Researcher: The target is a bacterial DUF1540 domain-containing protein: MKHIEIIMPQVKACTAQACGFNKDMGCHARAITVGDENNPGCDTFFAVPDISAHAKSVGRVSGVGACKVADCKFNDDYECMADEIIVGFNNTKASCQTYVHQ

The starting nanobody, numbered sequentially, is: EVQLVESGGGLVQPGGSLRLSCAASGRIDNVYLMGWYRQAPGKGRELVAGILSSNDGTGYADSVKGRFTISRDNAKNTLYLQMNSLRPEDTAVYYCAFIAPNYYNRYGRSQTYWGQGTLVTVSS

Predicted structure:
């Protein structure tokens, strides 16, 4: 029997430390979605008052399950073709820093 | 090729301070993140402080927040880590890292450029 490995780009680092999935600049969601229409924001971001309550899975690194930002160079049919991404915080919004407008 | 050279490590007593520097030579276009990683004996390498190239936004590991400050001087092409109120658990080799695109990878792979590391020992 062949095993099919589903490979997602990893979130290498995320500076949006108000996010409930963030611990020590690591994302511990199972997977994130990037994009809100044409904005490369992290659609999985949610702010919590106490980040320690949500950062339980220290060994797991989140993948990028989907990317809605169709004008990104690395987007192929709503999938990210990069091997990893960086998510950064710009005032109130977490966004993919790996985004390149094509 | 880009070379990163760290300096400023050494032996310091608990409660002391050190300032690490990372001088970058060559050019790295479109750097995403500049950061300081550390590796204690028997542990993996961990990101302790990062600064975004896009807006200078910073992030810190919980264990160093409030004690360490990352900054950069673009004119000198230098990244800094000011370490205050040092503790024995901060003992590690500290690495400077720049994360940037690898334009030779058709799938948009990133490239991490590493320095050689500088040892910080916090001991009475």
């Amino acid at each position: 029997m062949k095993h099919i490995e589903i490979i997602m780009p990893q979130v290498k680092a995320c500076t949006a430390q108000a996010c409930g999935f963030n611990k020590d600049m690591g994302c511990h969601a199972r997977a994130i979605t990037v994009g809100d229409e044409n904005n490369p924001g992290c659609d999985t971001f949610f702010a919590v008052p106490d980040i320690s309550a949500h950062a339980k899975s220290v060994g797991r690194v989140s993948g990028v399950g989907a990317c809605k930002v169709a004008d990104c160079k690395f987007n192929d049919d709503y999938e990210c073709m990069a091997d990893e991404i960086i998510v950064g915080f710009n005032n109130t919004k977490a966004s993919c820093q790996t985004y390149v407008h094509q | 090729e880009v070379q990163l050279v760290e300096s400023g490590g050494g032996l310091v007593q608990p409660g002391g301070s050190l300032r690490l520097s990372c001088a970058a030579s060559g050019r790295i276009d479109n750097v995403y993140l500049m950061g300081w990683y550390r590796q204690a004996p028997g542990k993996g390498r961990e990101l302790v402080a990062g600064i975004l190239s896009s807006n200078d936004g910073t992030g810190y590991a919980d264990s160093v927040k409030g004690r360490f400050t990352i900054s950069r001087d673009n004119a000198k092409n230098t990244l800094y880590l000011q370490m205050n109120s040092l503790r024995p658990e901060d003992t590690a080799v500290y690495y400077c890292a720049f994360i940037a695109p690898n334009y030779y990878n058709r799938y948009g792979r990133s490239q991490t450029y590493w320095g050689q590391g500088t040892l910080v020992t916090v001991s009475s």

Modeller: All structures and outcomes here are computed predictions, untested by experiment.

Researcher: Imagine the binder with only S110Y, in CDR3. How does its affinity compare?

Modeller: It is predicted to be far lower. Ser110 nestles against the target's Glu84 and hydrogen-bonds to it, while the tyrosine variant has no reliable pose. The ring probably cannot fit where the small hydroxyl does. The starting design remains the incumbent, our best so far.

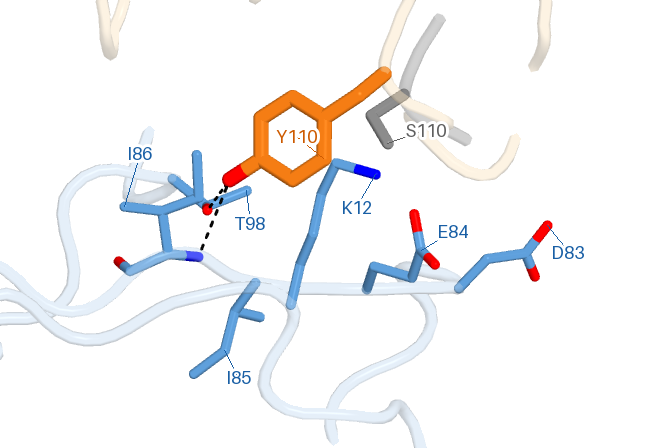
S110Y near the target's Asp83 and Glu84, with the old side chain gray, the new one orange and target residues blue. Here and below, any dashes link polar atoms that lie close in one sampled model; the discussion ignores those that don't recur across predictions.

Researcher: Is it true that Y103E, also in CDR3, leaves binding unaffected?

Modeller: Yes, essentially, in the prediction. Neither residue touches the target steadily. The binder's Tyr107 and Ser110 lose packing against the target's Met81 and Glu84, at no evident cost. Tyrosine stays.

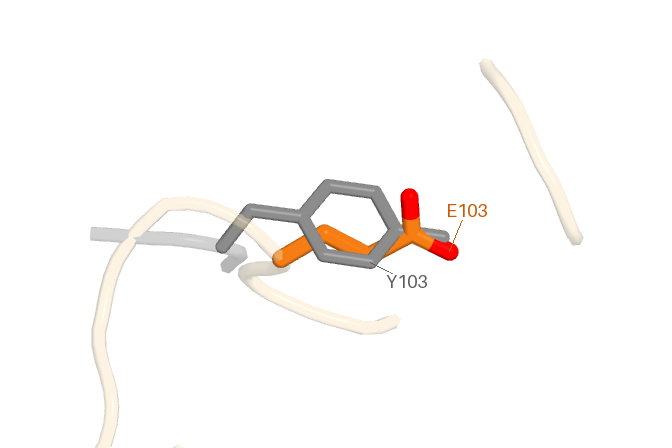
Y103E, with no target residue close enough to draw.

Researcher: Is G57N, in CDR2, an upgrade or a downgrade?

Modeller: A predicted upgrade. Glycine makes no lasting contact, whereas asparagine rests against the target's Phe89, probably extending the interface over unused surface. This becomes the incumbent.

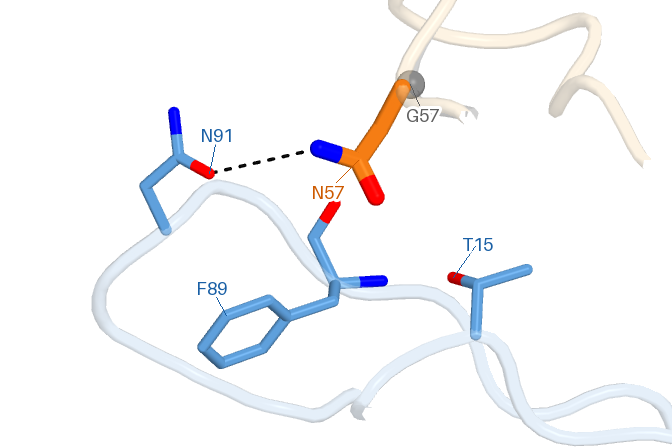
G57N beside the target's Thr15, Phe89 and Asn91.

Researcher: Should N57D go into affinity maturation?

Modeller: No, it is expected to undermine binding. Aspartate only grazes the target's Thr15 and Phe89, and the binder's Arg109 loses its salt bridge to the target's Asp83. The shape is similar, so the likely trouble is a negative charge beside an aromatic ring. Asn57 stays.

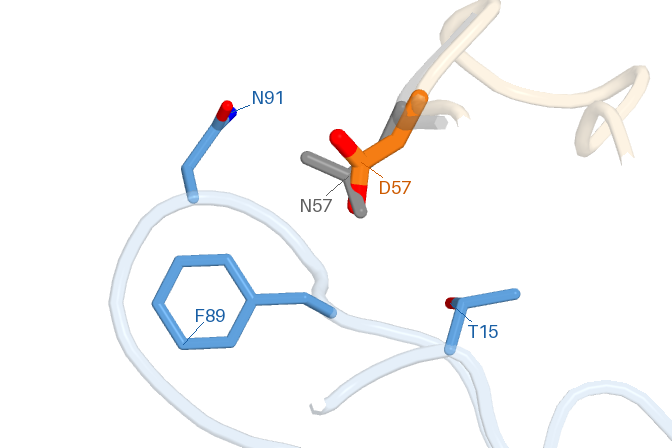
N57D beside the target's Thr15, Phe89 and Asn91.

Researcher: If we make G50A in CDR2, do we lose affinity?

Modeller: No, modelled affinity holds. Both residues just brush the target's Met25, so a methyl group seems to fit without adding anything. We keep glycine.

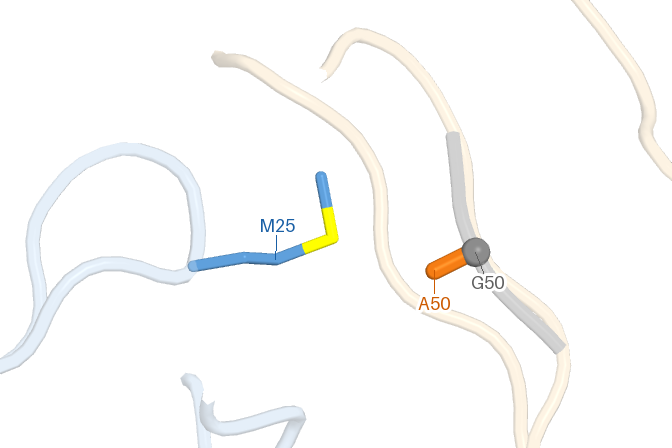
G50A next to the target's Met25.

Researcher: Suppose the only replacement is Y103G. How does that compare?

Modeller: Predicted affinity is comparable. Tyr103 now skims the target's Lys73, and glycine gives that up. The binder's Arg109 salt bridge also goes, so its loss alone probably doesn't explain the N57D result. The incumbent stands.

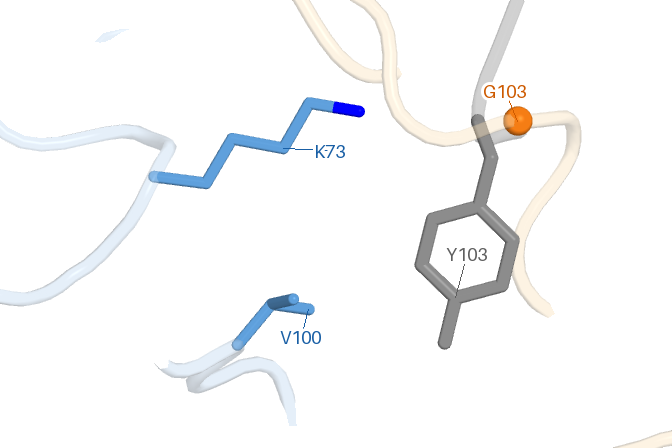
Y103G near the target's Lys73 and Val100.

Researcher: Would G59P, in CDR2, leave binding untouched?

Modeller: No, computed binding drops sharply. Gly59 lightly touches the target's Gln17 and Met25, and with proline the binder cannot be placed confidently. Proline may crowd this spot or distort the backbone beside the binder's Tyr60, which hydrogen-bonds to Gln17. Glycine stays.

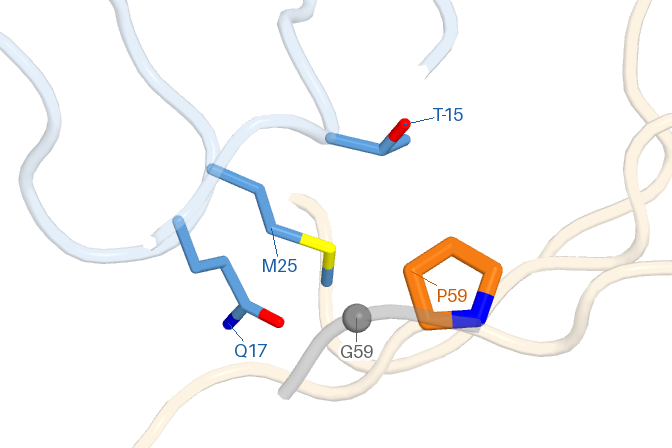
G59P near the target's Thr15, Gln17 and Met25.

Researcher: Is L52F, in the same loop, a step up or down?

Modeller: A long step down, by prediction. Leu52 lies against the target's Gly88 and Gln97, and phenylalanine yields no dependable complex. A target glycine allows a close approach, perhaps too close for a rigid ring. Leucine stays.

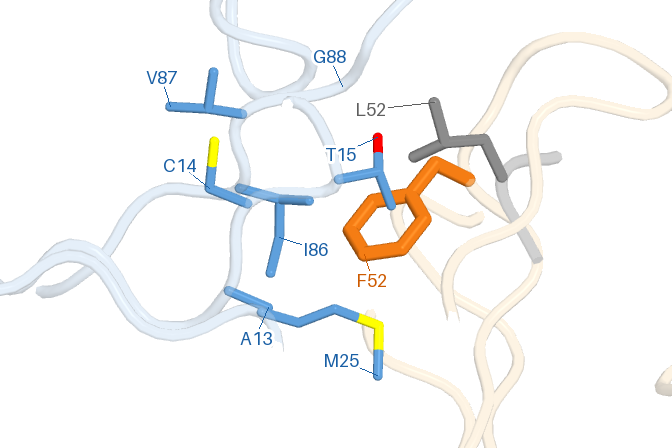
L52F among the target's Thr15, Ile86 and Gly88.

Researcher: With Asn57 now present, should S110Y go in?

Modeller: No, it again looks very damaging to predicted binding. Serine's hydrogen bond and packing with the target's Glu84 give way to an uncertain pose, so the gain in CDR2 doesn't rescue it.

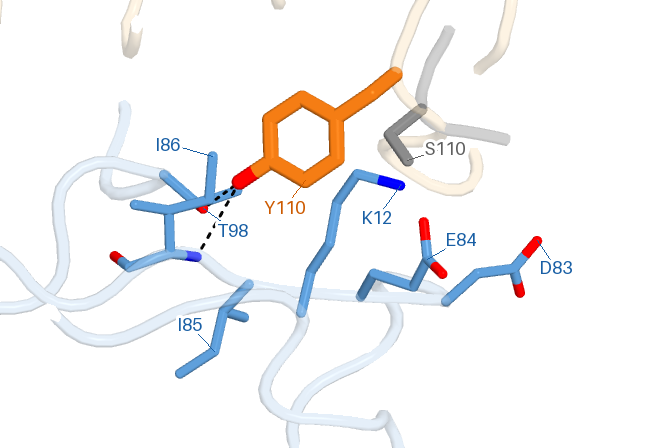
S110Y near the target's Asp83, Glu84 and Ile85.

Researcher: Does G108A, in CDR3, cost us affinity?

Modeller: No, it is expected to hold. Glycine hardly reaches the target's Asp83, while alanine makes a backbone-to-backbone hydrogen bond with it and meets the target's Phe74. The binder's Arg109 loses its salt bridge, and the new contacts bring no net gain. We keep Gly108.

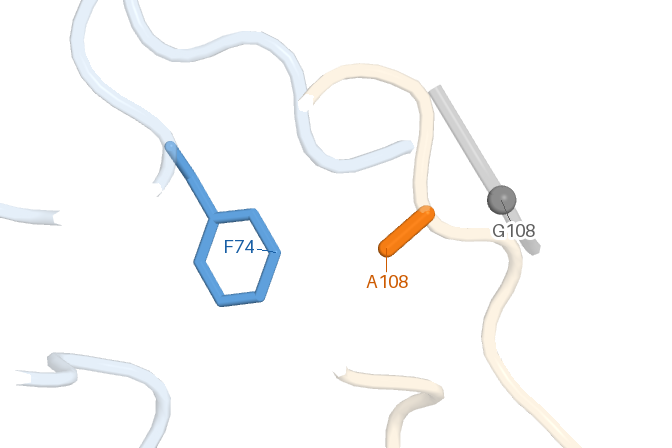
G108A beside the target's Phe74.

Researcher: Picture the incumbent with L33A, in CDR1. Where does affinity land?

Modeller: Far lower, in the prediction. Leu33 sits against the target's Ile86, and the alanine variant finds no convincing pose. Shortening the side chain probably leaves a gap in a hydrophobic contact. Leucine stays.

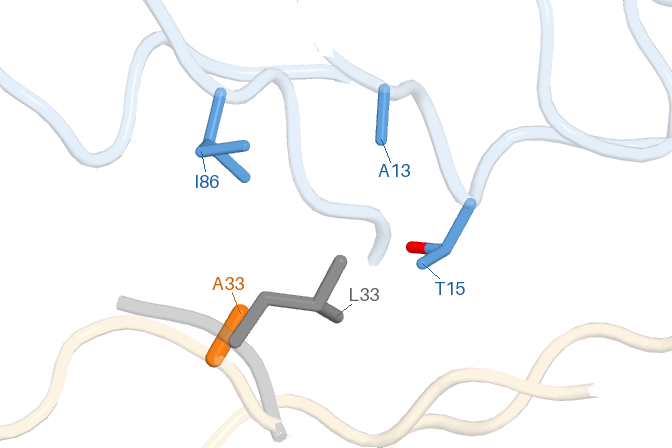
L33A laid onto the earlier design's pose, near the target's Ala13, Thr15 and Ile86.

Researcher: Is binding indifferent to R106Q, in CDR3?

Modeller: Essentially yes, as modelled. Arginine grazes the target's Lys73, and glutamine grazes both Lys73 and Phe74. Removing a positive charge near lysine might help, but the contact seems too faint to matter. Arg106 stays.

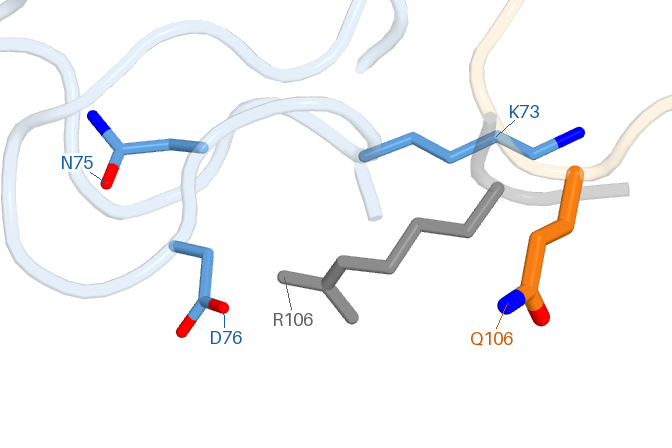
R106Q near the target's Lys73, Asn75 and Asp76.

Researcher: Upgrade or downgrade for L52K?

Modeller: A large predicted downgrade. Leucine's fit against the target's Gly88 and Gln97 is lost, with no trustworthy pose in its place. Lysine is flexible, but probably brings charge into a snug site that suits hydrocarbon. We discard it.

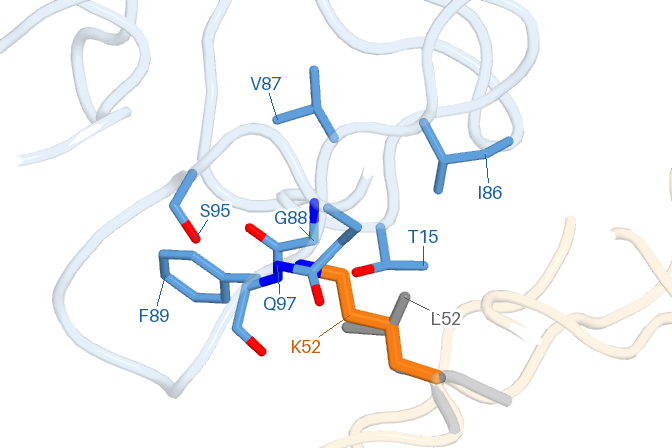
L52K laid onto the earlier design's pose, near the target's Ile86, Gly88 and Gln97.

Researcher: Does L52W belong in the next design?

Modeller: No, computed binding suffers badly. Where leucine meets the target's Gly88 and Gln97, tryptophan leaves the binding mode unresolved. Taken with phenylalanine and lysine, this suggests that the site needs both modest size and nonpolar character.

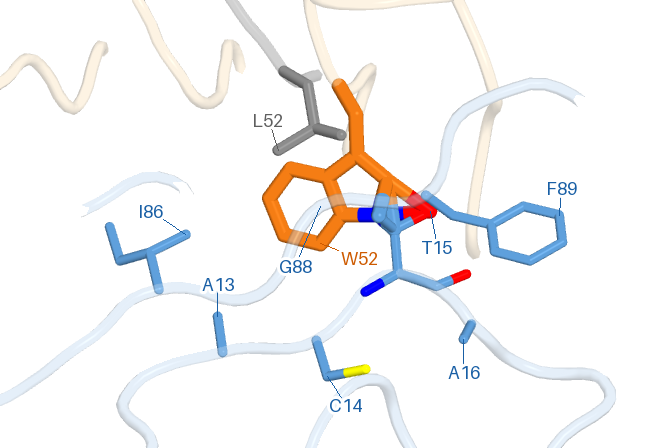
L52W among the target's Thr15, Gly88 and Phe89.

Researcher: If we make G59W, do we give up affinity?

Modeller: Yes, predicted affinity falls steeply. Glycine's light touch on the target's Gln17 and Met25 gives way to no settled pose, as with proline. Sparse contact apparently need not mean spare room. Glycine stays.

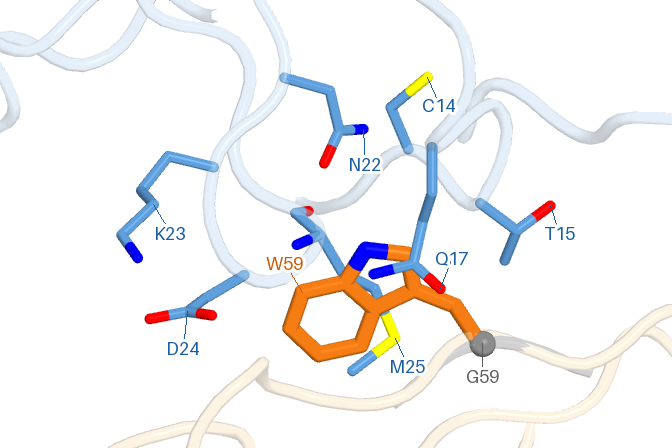
G59W laid onto the earlier design's pose, near the target's Gln17, Asp24 and Met25.

Researcher: How would a version differing only by G50Y compare?

Modeller: Its expected affinity is much lower. Gly50 just reaches the target's Met25, and tyrosine gives no credible complex. Since alanine is tolerated, the limit is probably size. The incumbent is unchanged.

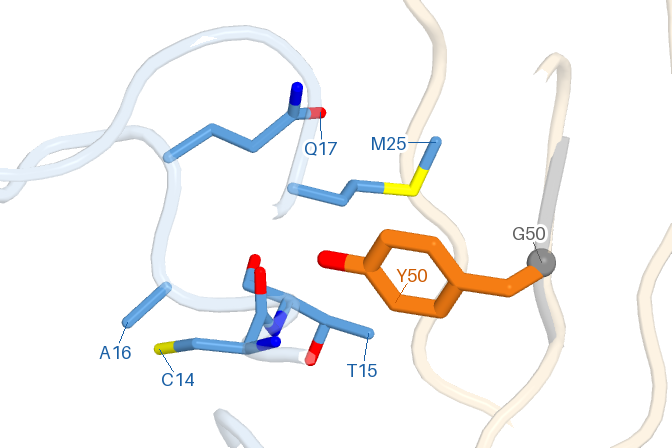
G50Y laid onto the earlier design's pose, near the target's Thr15, Gln17 and Met25.

Researcher: Is it true that Y32R, in CDR1, makes no difference?

Modeller: No, predicted binding rises. Tyrosine lies across the target's Ile86, Gln97 and Thr98. Arginine, a long, flexible donor, runs along Gln97 and hydrogen-bonds to its backbone. CDR3 also gains contacts: the binder's Pro101, Tyr103 and Arg106 meet the target's Thr98, Phe74 and Asp76, respectively. Both effects may contribute, and this becomes the incumbent.

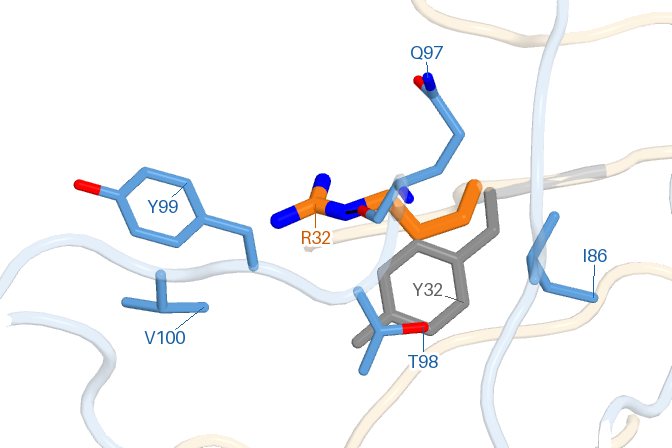
Y32R beside the target's Ile86, Gln97 and Thr98.

Researcher: And is P101F, in CDR3, an upgrade or a downgrade?

Modeller: An upgrade, as computed. Proline contacts the target's Thr98, while phenylalanine also covers Glu84, Ile85 and Ile86, probably burying more nonpolar surface. The binder's Gly108 gains a backbone-to-backbone hydrogen bond with the target's Met81. The binder's Tyr103 now leans on the target's Lys73, but loses a backbone hydrogen bond to it and contact with the target's Val100. We carry Phe101 forward.

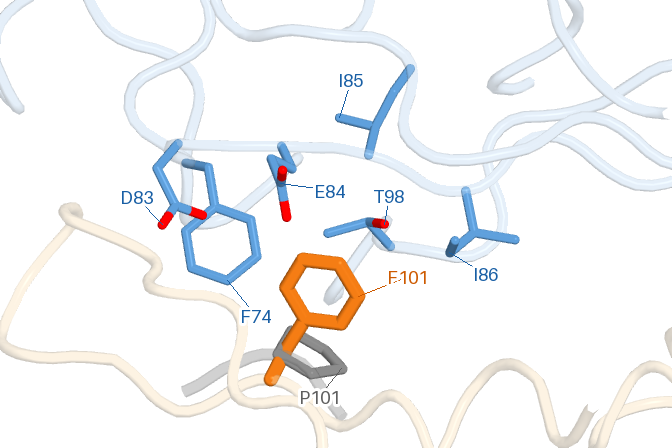
P101F among the target's Glu84, Ile85, Ile86 and Thr98.

Researcher: Which design is best overall?

Modeller: The one combining G57N, Y32R and P101F, which has a confidently modelled interface and is predicted to bind far better than the start: EVQLVESGGGLVQPGGSLRLSCAASGRIDNVRLMGWYRQAPGKGRELVAGILSSNDNTGYADSVKGRFTISRDNAKNTLYLQMNSLRPEDTAVYYCAFIAFNYYNRYGRSQTYWGQGTLVTVSS

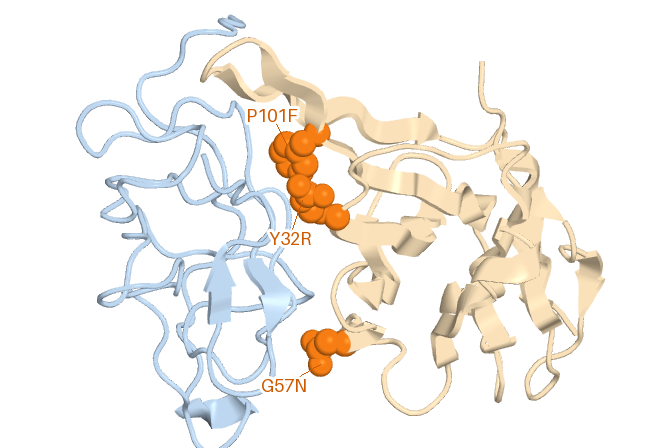
The final complex, with the target pale blue, the binder pale orange and side chains that differ from the start as orange spheres.

Researcher: What does this target want from a binder?

Modeller: The predictions favor nonpolar cover for the target's Ile86, supplied by the binder's Leu33, Ile99 and Phe101, and leucine at binder position 52 against the target's Gly88. Around these, they favor the binder's Arg32 hydrogen-bonding to the target's Gln97 backbone, neutral Asn57 beside the target's Phe89, and small, polar Ser110 at the target's Asp83 and Glu84.

The binder's Ser54, Asn55, Tyr60 and Asp62 add polar contacts with the target's Gln97, Phe89 backbone, Gln17 and Lys23, respectively, though no round probes them. Binder positions 103 and 106 tolerate the replacements tried, but those precede their fuller contact with the target.

In the binder, the predictions favor glycine at 59 and glycine or alanine at 50. They argue against rings or lysine at 52, aspartate at 57, tyrosine at 50 or 110, proline or tryptophan at 59, and trimming Leu33 to alanine.